User: How can an antibody cover greasy side chains without leaving the charges beside them buried and unpaired? That is the problem posed by a patch of strands and loops on a DUF3221 domain-containing protein from Paenibacillus albiflavus.

Target: MLIMLLITSACNSLSSFNTTIDSISKNEIVVNCSDVINKGKKQANSIGYLCTVDINKSTVFKDISDNPLTLEDFSSGNLIRIVLSTPQPISEKNRRFEVAEIILIKDKVIE

Starting Fv: VH: EVQLVQSGAEVKKPGASVKVSCKASGYTFTDYYMSWVRQAPGQRLEWMGYINPKDGNTKYNEKFTGRVTITRDTSASTAYMELSSLRSEDTAVYYCARAEKYEDGGIGGVFDYWGQGTLVTVSS VL: DIQMTQSPSSLSASVGDRVTITCRASQDITFILNWYQQKPGKAPKLLLYYGDMLESGVPSRFSGSGSGTDYTLTISSLQPEDFATYFCQQSKTPPFTFGGGTKVEIK

Structure prediction before any mutation:
Amino acid sequence: MLIMLLITSACNSLSSFNTTIDSISKNEIVVNCSDVINKGKKQANSIGYLCTVDINKSTVFKDISDNPLTLEDFSSGNLIRIVLSTPQPISEKNRRFEVAEIILIKDKVIE
Amino acid sequence: EVQLVQSGAEVKKPGASVKVSCKASGYTFTDYYMSWVRQAPGQRLEWMGYINPKDGNTKYNEKFTGRVTITRDTSASTAYMELSSLRSEDTAVYYCARAEKYEDGGIGGVFDYWGQGTLVTVSS
Amino acid sequence: DIQMTQSPSSLSASVGDRVTITCRASQDITFILNWYQQKPGKAPKLLLYYGDMLESGVPSRFSGSGSGTDYTLTISSLQPEDFATYFCQQSKTPPFTFGGGTKVEIK
Repeated sequence: MLIMLLITSACNSLSSFNTTIDSISKNEIVVNCSDVINKGKKQANSIGYLCTVDINKSTVFKDISDNPLTLEDFSSGNLIRIVLSTPQPISEKNRRFEVAEIILIKDKVIE
Repeated sequence: EVQLVQSGAEVKKPGASVKVSCKASGYTFTDYYMSWVRQAPGQRLEWMGYINPKDGNTKYNEKFTGRVTITRDTSASTAYMELSSLRSEDTAVYYCARAEKYEDGGIGGVFDYWGQGTLVTVSS
Repeated sequence: DIQMTQSPSSLSASVGDRVTITCRASQDITFILNWYQQKPGKAPKLLLYYGDMLESGVPSRFSGSGSGTDYTLTISSLQPEDFATYFCQQSKTPPFTFGGGTKVEIK
């Protein structure tokens, strides 16, 4: 007889998402995670959230066509796709994480 | 406002050709890829190809190889799609669709504005 | 060519319901998937692009997620104007290919 485990979905984990770069420093990138954190909220009247992305020597930088890039190819205002090292919830309390990949989508977001 | 206005419905016999026009307004015609997409009755949308209006370069869905030709007239802000050697299975609504700016690094596959569609009926 | 499989092919729902539509690609399209809405006799309308980017003027009740081969479109609270057919489409690799569609009908 198979044992069926009931797994309750408490919080949806994210593996990747699109965002814009707020600022860049040596070992971290600050991104706008407002849409991710506010997703599904009843009154999505905009509280702005920033998240900290920790980068390391294993972090892959590339463009949407898979051409290799380096951190120096990125700047504030870039639209990027972030691929997390480990799927996890991103929330008001969980705004810092490591990334496996950062993918450049375009140089600037058009307002 | 962005608008794509297509030529009117056509009725054709097998073996004939059809040429559908798509006149663009409200944006810089040469900045954006223009695609053609068709929808046969009860079937899914099917991408036929695109043109870069700035230089006239095209890319086609291999399914239509030898039968489809996409052109443009930049002075008229108009794209054209010609389908030759028509068969009854070519009966469909044909759409033009604007795709993302080629300068934005995309390859022309995000269709943000569509024409109203042109019904082409192929019958004996 | 990359084949796009959509499910369900149709569903019935009431105003206010949460609706989820899925789309699977036959090979990895990274995140380069778009969603369209089409009403009878009308051209498709872009809702979402690149997996989760909301097109300008599209209500925030529409959201997208996914990566690799598996993608979802969610309508958090269905409105009367949302009864339509929804299509996914990959734009990673030409030829750009569409799903078979999901018809959302009023219950």

Model: Each charge it covers needs a partner to replace the lost water. All structures and binding effects here are computed, not measured. Numbering is sequential along each chain, and the template is the best design so far.

User: Does light F31Y improve recognition of the target?

Model: No, predicted recognition is far worse. Light F31, in CDR-L1, rests against target I64, R81, I103 and I105, whereas the tyrosine variant has no reliable binding pose. This largely nonpolar patch may have no room or partner for a hydroxyl.

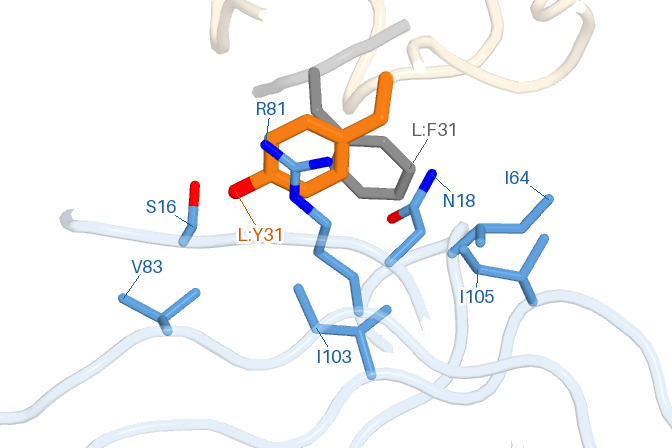
Light F31Y, with the old side chain gray, the new one orange and target residues blue, including I64, R81, I103 and I105. Throughout, dashed lines are the polar contacts of just the one model drawn; the text counts only contacts that most of the models share.

User: What is the expected effect of light F31W?

Model: It is expected to diminish binding greatly. The phenylalanine's packing gives way to an uncertain placement. Tryptophan is also aromatic, so size and shape seem to matter here.

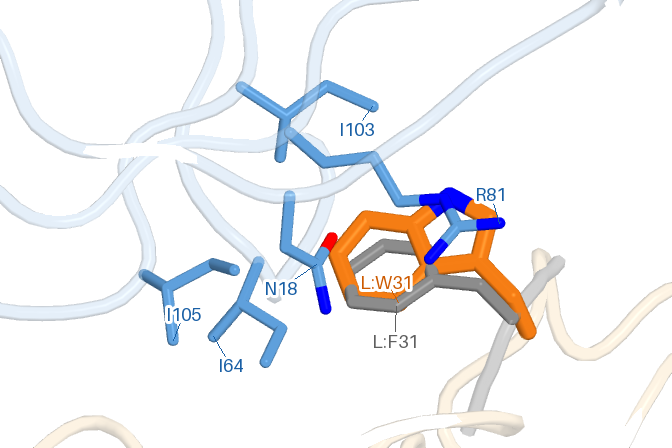
Light F31W beside target N18, I64, R81, I103 and I105.

User: How does light D52K compare with the template?

Model: It probably underperforms by a wide margin. Light D52, in CDR-L2, hydrogen-bonds to target N18 and forms a salt bridge with R81. The lysine variant cannot be placed with confidence, plausibly because two positive charges would face each other.

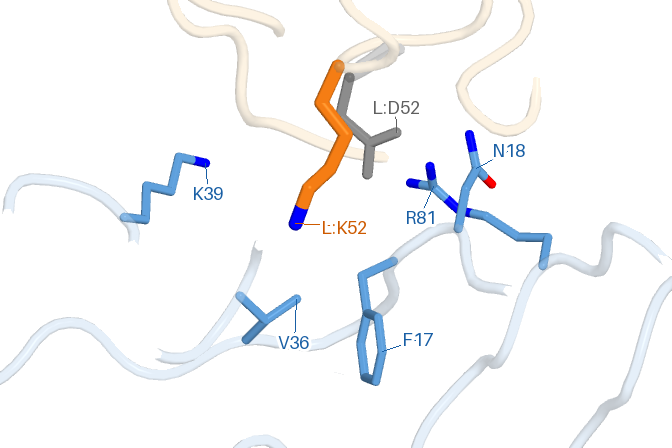
Light D52K, overlaid on the template's pose, near target N18, K39 and R81.

User: Do heavy D104R and light F31G together make the association less stable?

Model: Yes, it is predicted to be much less stable, with no dependable pose. Heavy D104, in CDR-H3, only grazes target I105, K106 and I110, while glycine at light 31 removes a well-packed ring. The ring is the likelier cause, but this variant cannot separate the two.

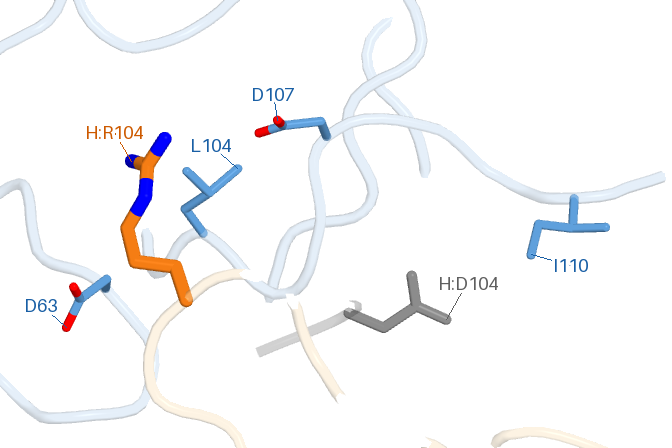
Heavy D104R, overlaid on the template's pose, near target D63, L104, D107 and I110.

User: Does the light Y50L variant bind more tightly than the template?

Model: No, it is predicted to bind about as tightly, so the template stays. This CDR-L2 position keeps its backbone hydrogen bond to target N18 and its contact with I105, but loses I64. Light F31 also loses target I103, while heavy E100 gains a salt bridge with target K106. These changes may offset each other.

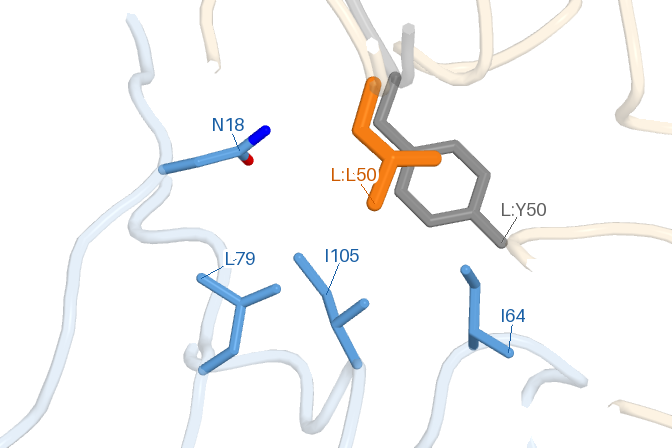
Light Y50L beside target N18, I64, L79 and I105.

User: Is combining heavy D104S, light I32V and light Y50D a gain or a loss?

Model: Seemingly a large loss in modelled binding. In the template, light I32 of CDR-L1 and light Y50 both lean on target I64, Y50 also meets I105, and heavy D104 is peripheral. The variant has no trustworthy pose. Aspartate beside those isoleucines may be costly, though no single mutation can be blamed.

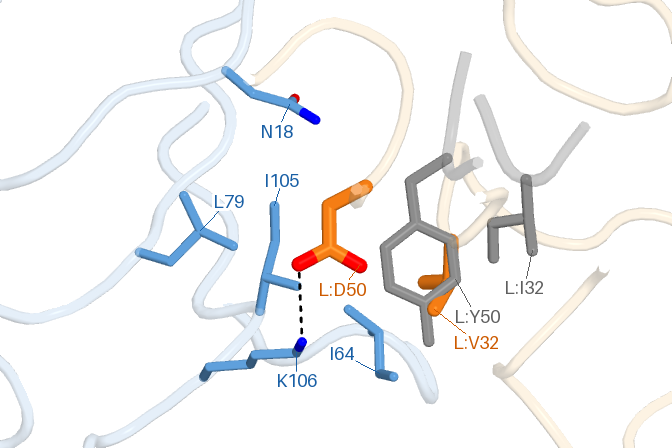
Light Y50D and light I32V near target N18, I64 and I105.

User: Does light F31D improve recognition?

Model: No, predicted recognition falls sharply, and the binding mode is unresolved. Aspartate could in principle pair with target R81, but it presumably cannot replace a ring lying against three isoleucines. The starting design remains the template.

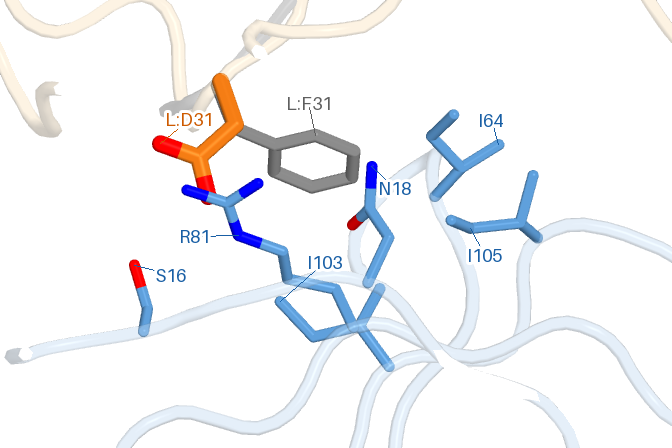
Light F31D, overlaid on the template's pose, near target I64, R81, I103 and I105.

User: What should I expect from heavy I107L with light T30S?

Model: They are expected to enhance binding, and both enter the template. Neither original residue holds a steady contact. Now heavy L107, in CDR-H3, settles against target I64, and light S30, in CDR-L1, brushes target I103. Leucine's different branching may suit I64, although its contribution is not isolated.

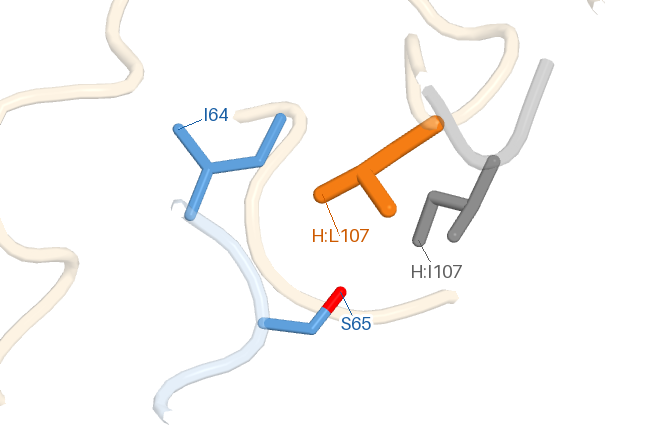
Heavy I107L beside target I64 and S65.

User: How do heavy D104V and heavy D112V together compare with this template?

Model: The variant probably underperforms in the predictions, so both are dropped. Heavy D104 lies against target K106, whereas valine contacts target L104 through D107 and makes a backbone hydrogen bond with I105. Heavy 112, also in CDR-H3, has no lasting contact either way. Heavy L107 loses target I64, however, so a shift in the loop may cost more than the new contacts repay.

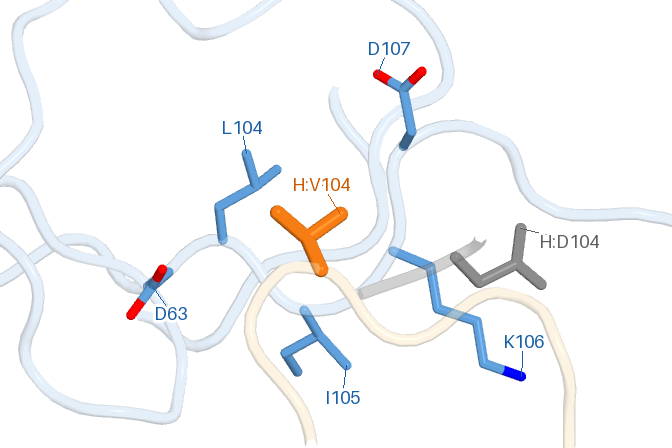
Heavy D104V near target L104, I105, K106 and D107, with the template overlaid on the new pose.

User: Does light Y50G destabilize the association?

Model: Yes, predicted stability drops steeply. Tyrosine touches target I105 and hydrogen-bonds through its backbone to N18, while glycine yields no convincing pose. Since leucine is tolerated, the position seems to need hydrophobic bulk more than a ring. Glycine may also loosen the loop.

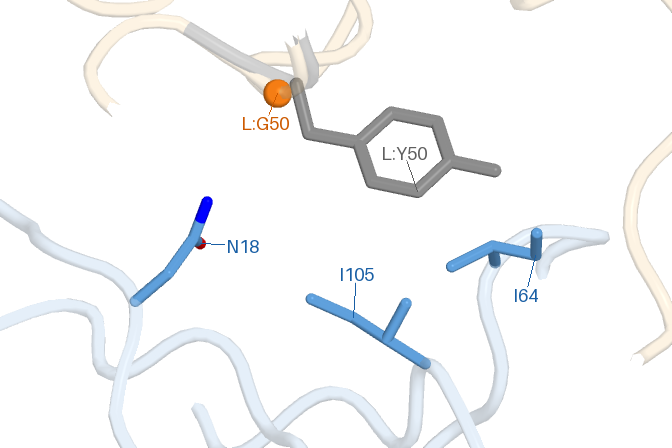
Light Y50G, overlaid on the template's pose, near target N18, I64 and I105.

User: Does the light E55Q variant bind more tightly?

Model: Yes, it is predicted to, and it becomes the template. This CDR-L2 glutamate has no persistent contact, whereas glutamine just reaches target I110, and light Y50 gains contact with target K106. Removing a negative charge may ease the approach to the target's acidic C-terminal end, but these small contact changes explain little.

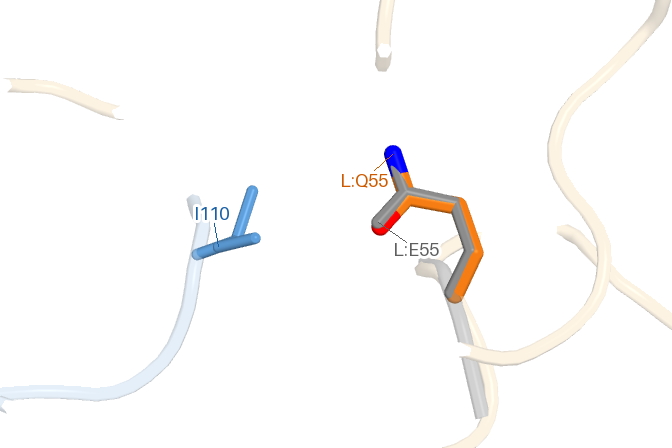
Light E55Q near target I110, with the template overlaid on the new pose.

User: Are heavy M34I, heavy Y102F and light G51D together a gain or a loss?

Model: Seemingly a gain in computed binding, and all three are carried forward. Light D51, in CDR-L2, forms a salt bridge with target R81, where glycine offers no stable contact. Heavy 34 in CDR-H1 and heavy 102 in CDR-H3 make no steady contact before or after. A second carboxylate at R81 is the most visible explanation, though the heavy mutations could help indirectly.

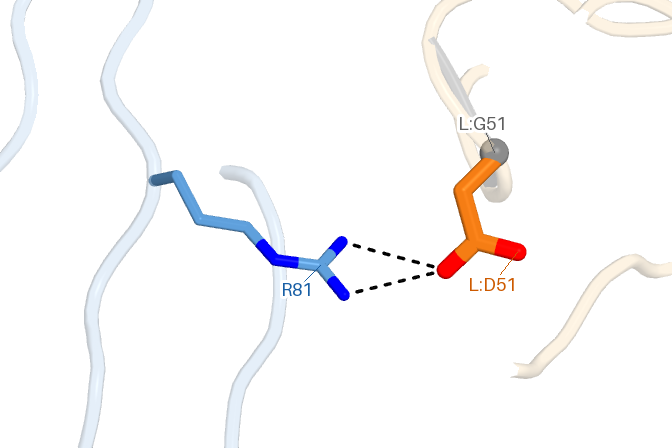
Light G51D beside target R81.

User: Do heavy E103P, heavy D104E and light D52S together improve recognition?

Model: No, predicted recognition is far worse. Light S52 loses the salt bridge to target R81 and the hydrogen bonds to N18, which it now only skims. In CDR-H3, heavy P103 loses a faint contact with target D107. Heavy E104 merely grazes D107, giving up a backbone hydrogen bond to it and packing against K108, although it also escapes the like charge of target E111.

Heavy G106 loses its backbone bond to target I105, and heavy V110 and D112 leave target I110. Both chains appear to lose their grip, so the blame cannot be assigned to one mutation.

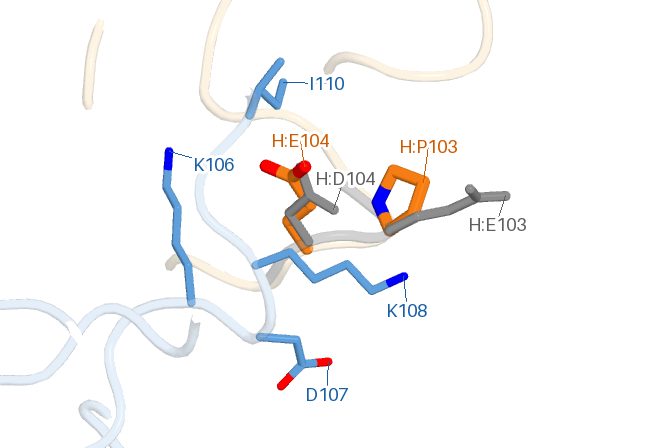
Heavy D104E and heavy E103P near target K106, D107, K108 and I110.

User: What is the expected effect of light P94L?

Model: It is expected to have essentially none, and the template is unchanged. Neither residue at this CDR-L3 position steadily engages the target. Light K92 loses its hydrogen bond to the backbone of target I64, apparently at little cost.

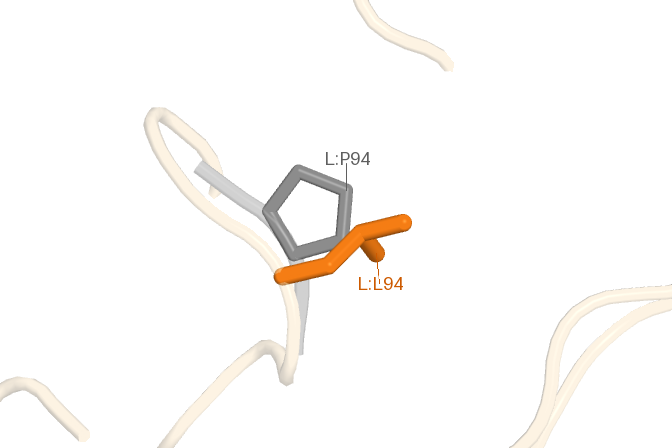
Light P94L, with no target residue close enough to draw.

User: Which design is best overall?

Model: The one carrying heavy M34I, Y102F and I107L with light T30S, G51D and E55Q. It is predicted to bind far better than the start, with a confidently modelled interface.

Final design: VH: EVQLVQSGAEVKKPGASVKVSCKASGYTFTDYYISWVRQAPGQRLEWMGYINPKDGNTKYNEKFTGRVTITRDTSASTAYMELSSLRSEDTAVYYCARAEKFEDGGLGGVFDYWGQGTLVTVSS VL: DIQMTQSPSSLSASVGDRVTITCRASQDISFILNWYQQKPGKAPKLLLYYDDMLQSGVPSRFSGSGSGTDYTLTISSLQPEDFATYFCQQSKTPPFTFGGGTKVEIK

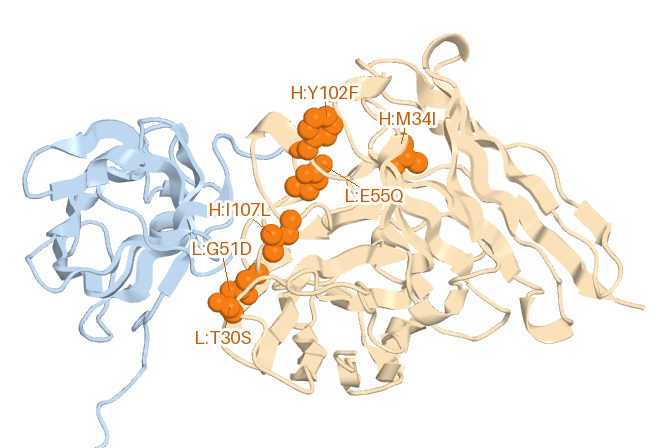
The final complex, with the target pale blue, the binder pale orange and side chains that differ from the start as orange spheres.

User: What does this target want from a binder?

Model: The predictions favor well-fitted nonpolar side chains over the target's isoleucines. That means phenylalanine at light 31 against I103, I105 and neighboring R81, tyrosine or leucine at light 50 against I105, and probably leucine at heavy 107 against I64. Light M53 covers target L79.

They also favor partners for the surrounding polar groups: aspartate at light 52 for target N18 and R81, probably another at light 51, and salt bridges from light K92 to target D66 and heavy E100 to target K106. CDR-H3 adds backbone bonds from heavy D104 and G106 to target D107 and I105, while heavy V110, heavy D112 and light Y49 gather around target I110. Nearby, glutamine is preferred to glutamate at light 55.

They disfavor larger rings or an acid at light 31, glycine at light 50 and a positive charge at light 52. CDR-H3 mutations deserve caution, because contacts gained at one position can come with losses elsewhere in the loop.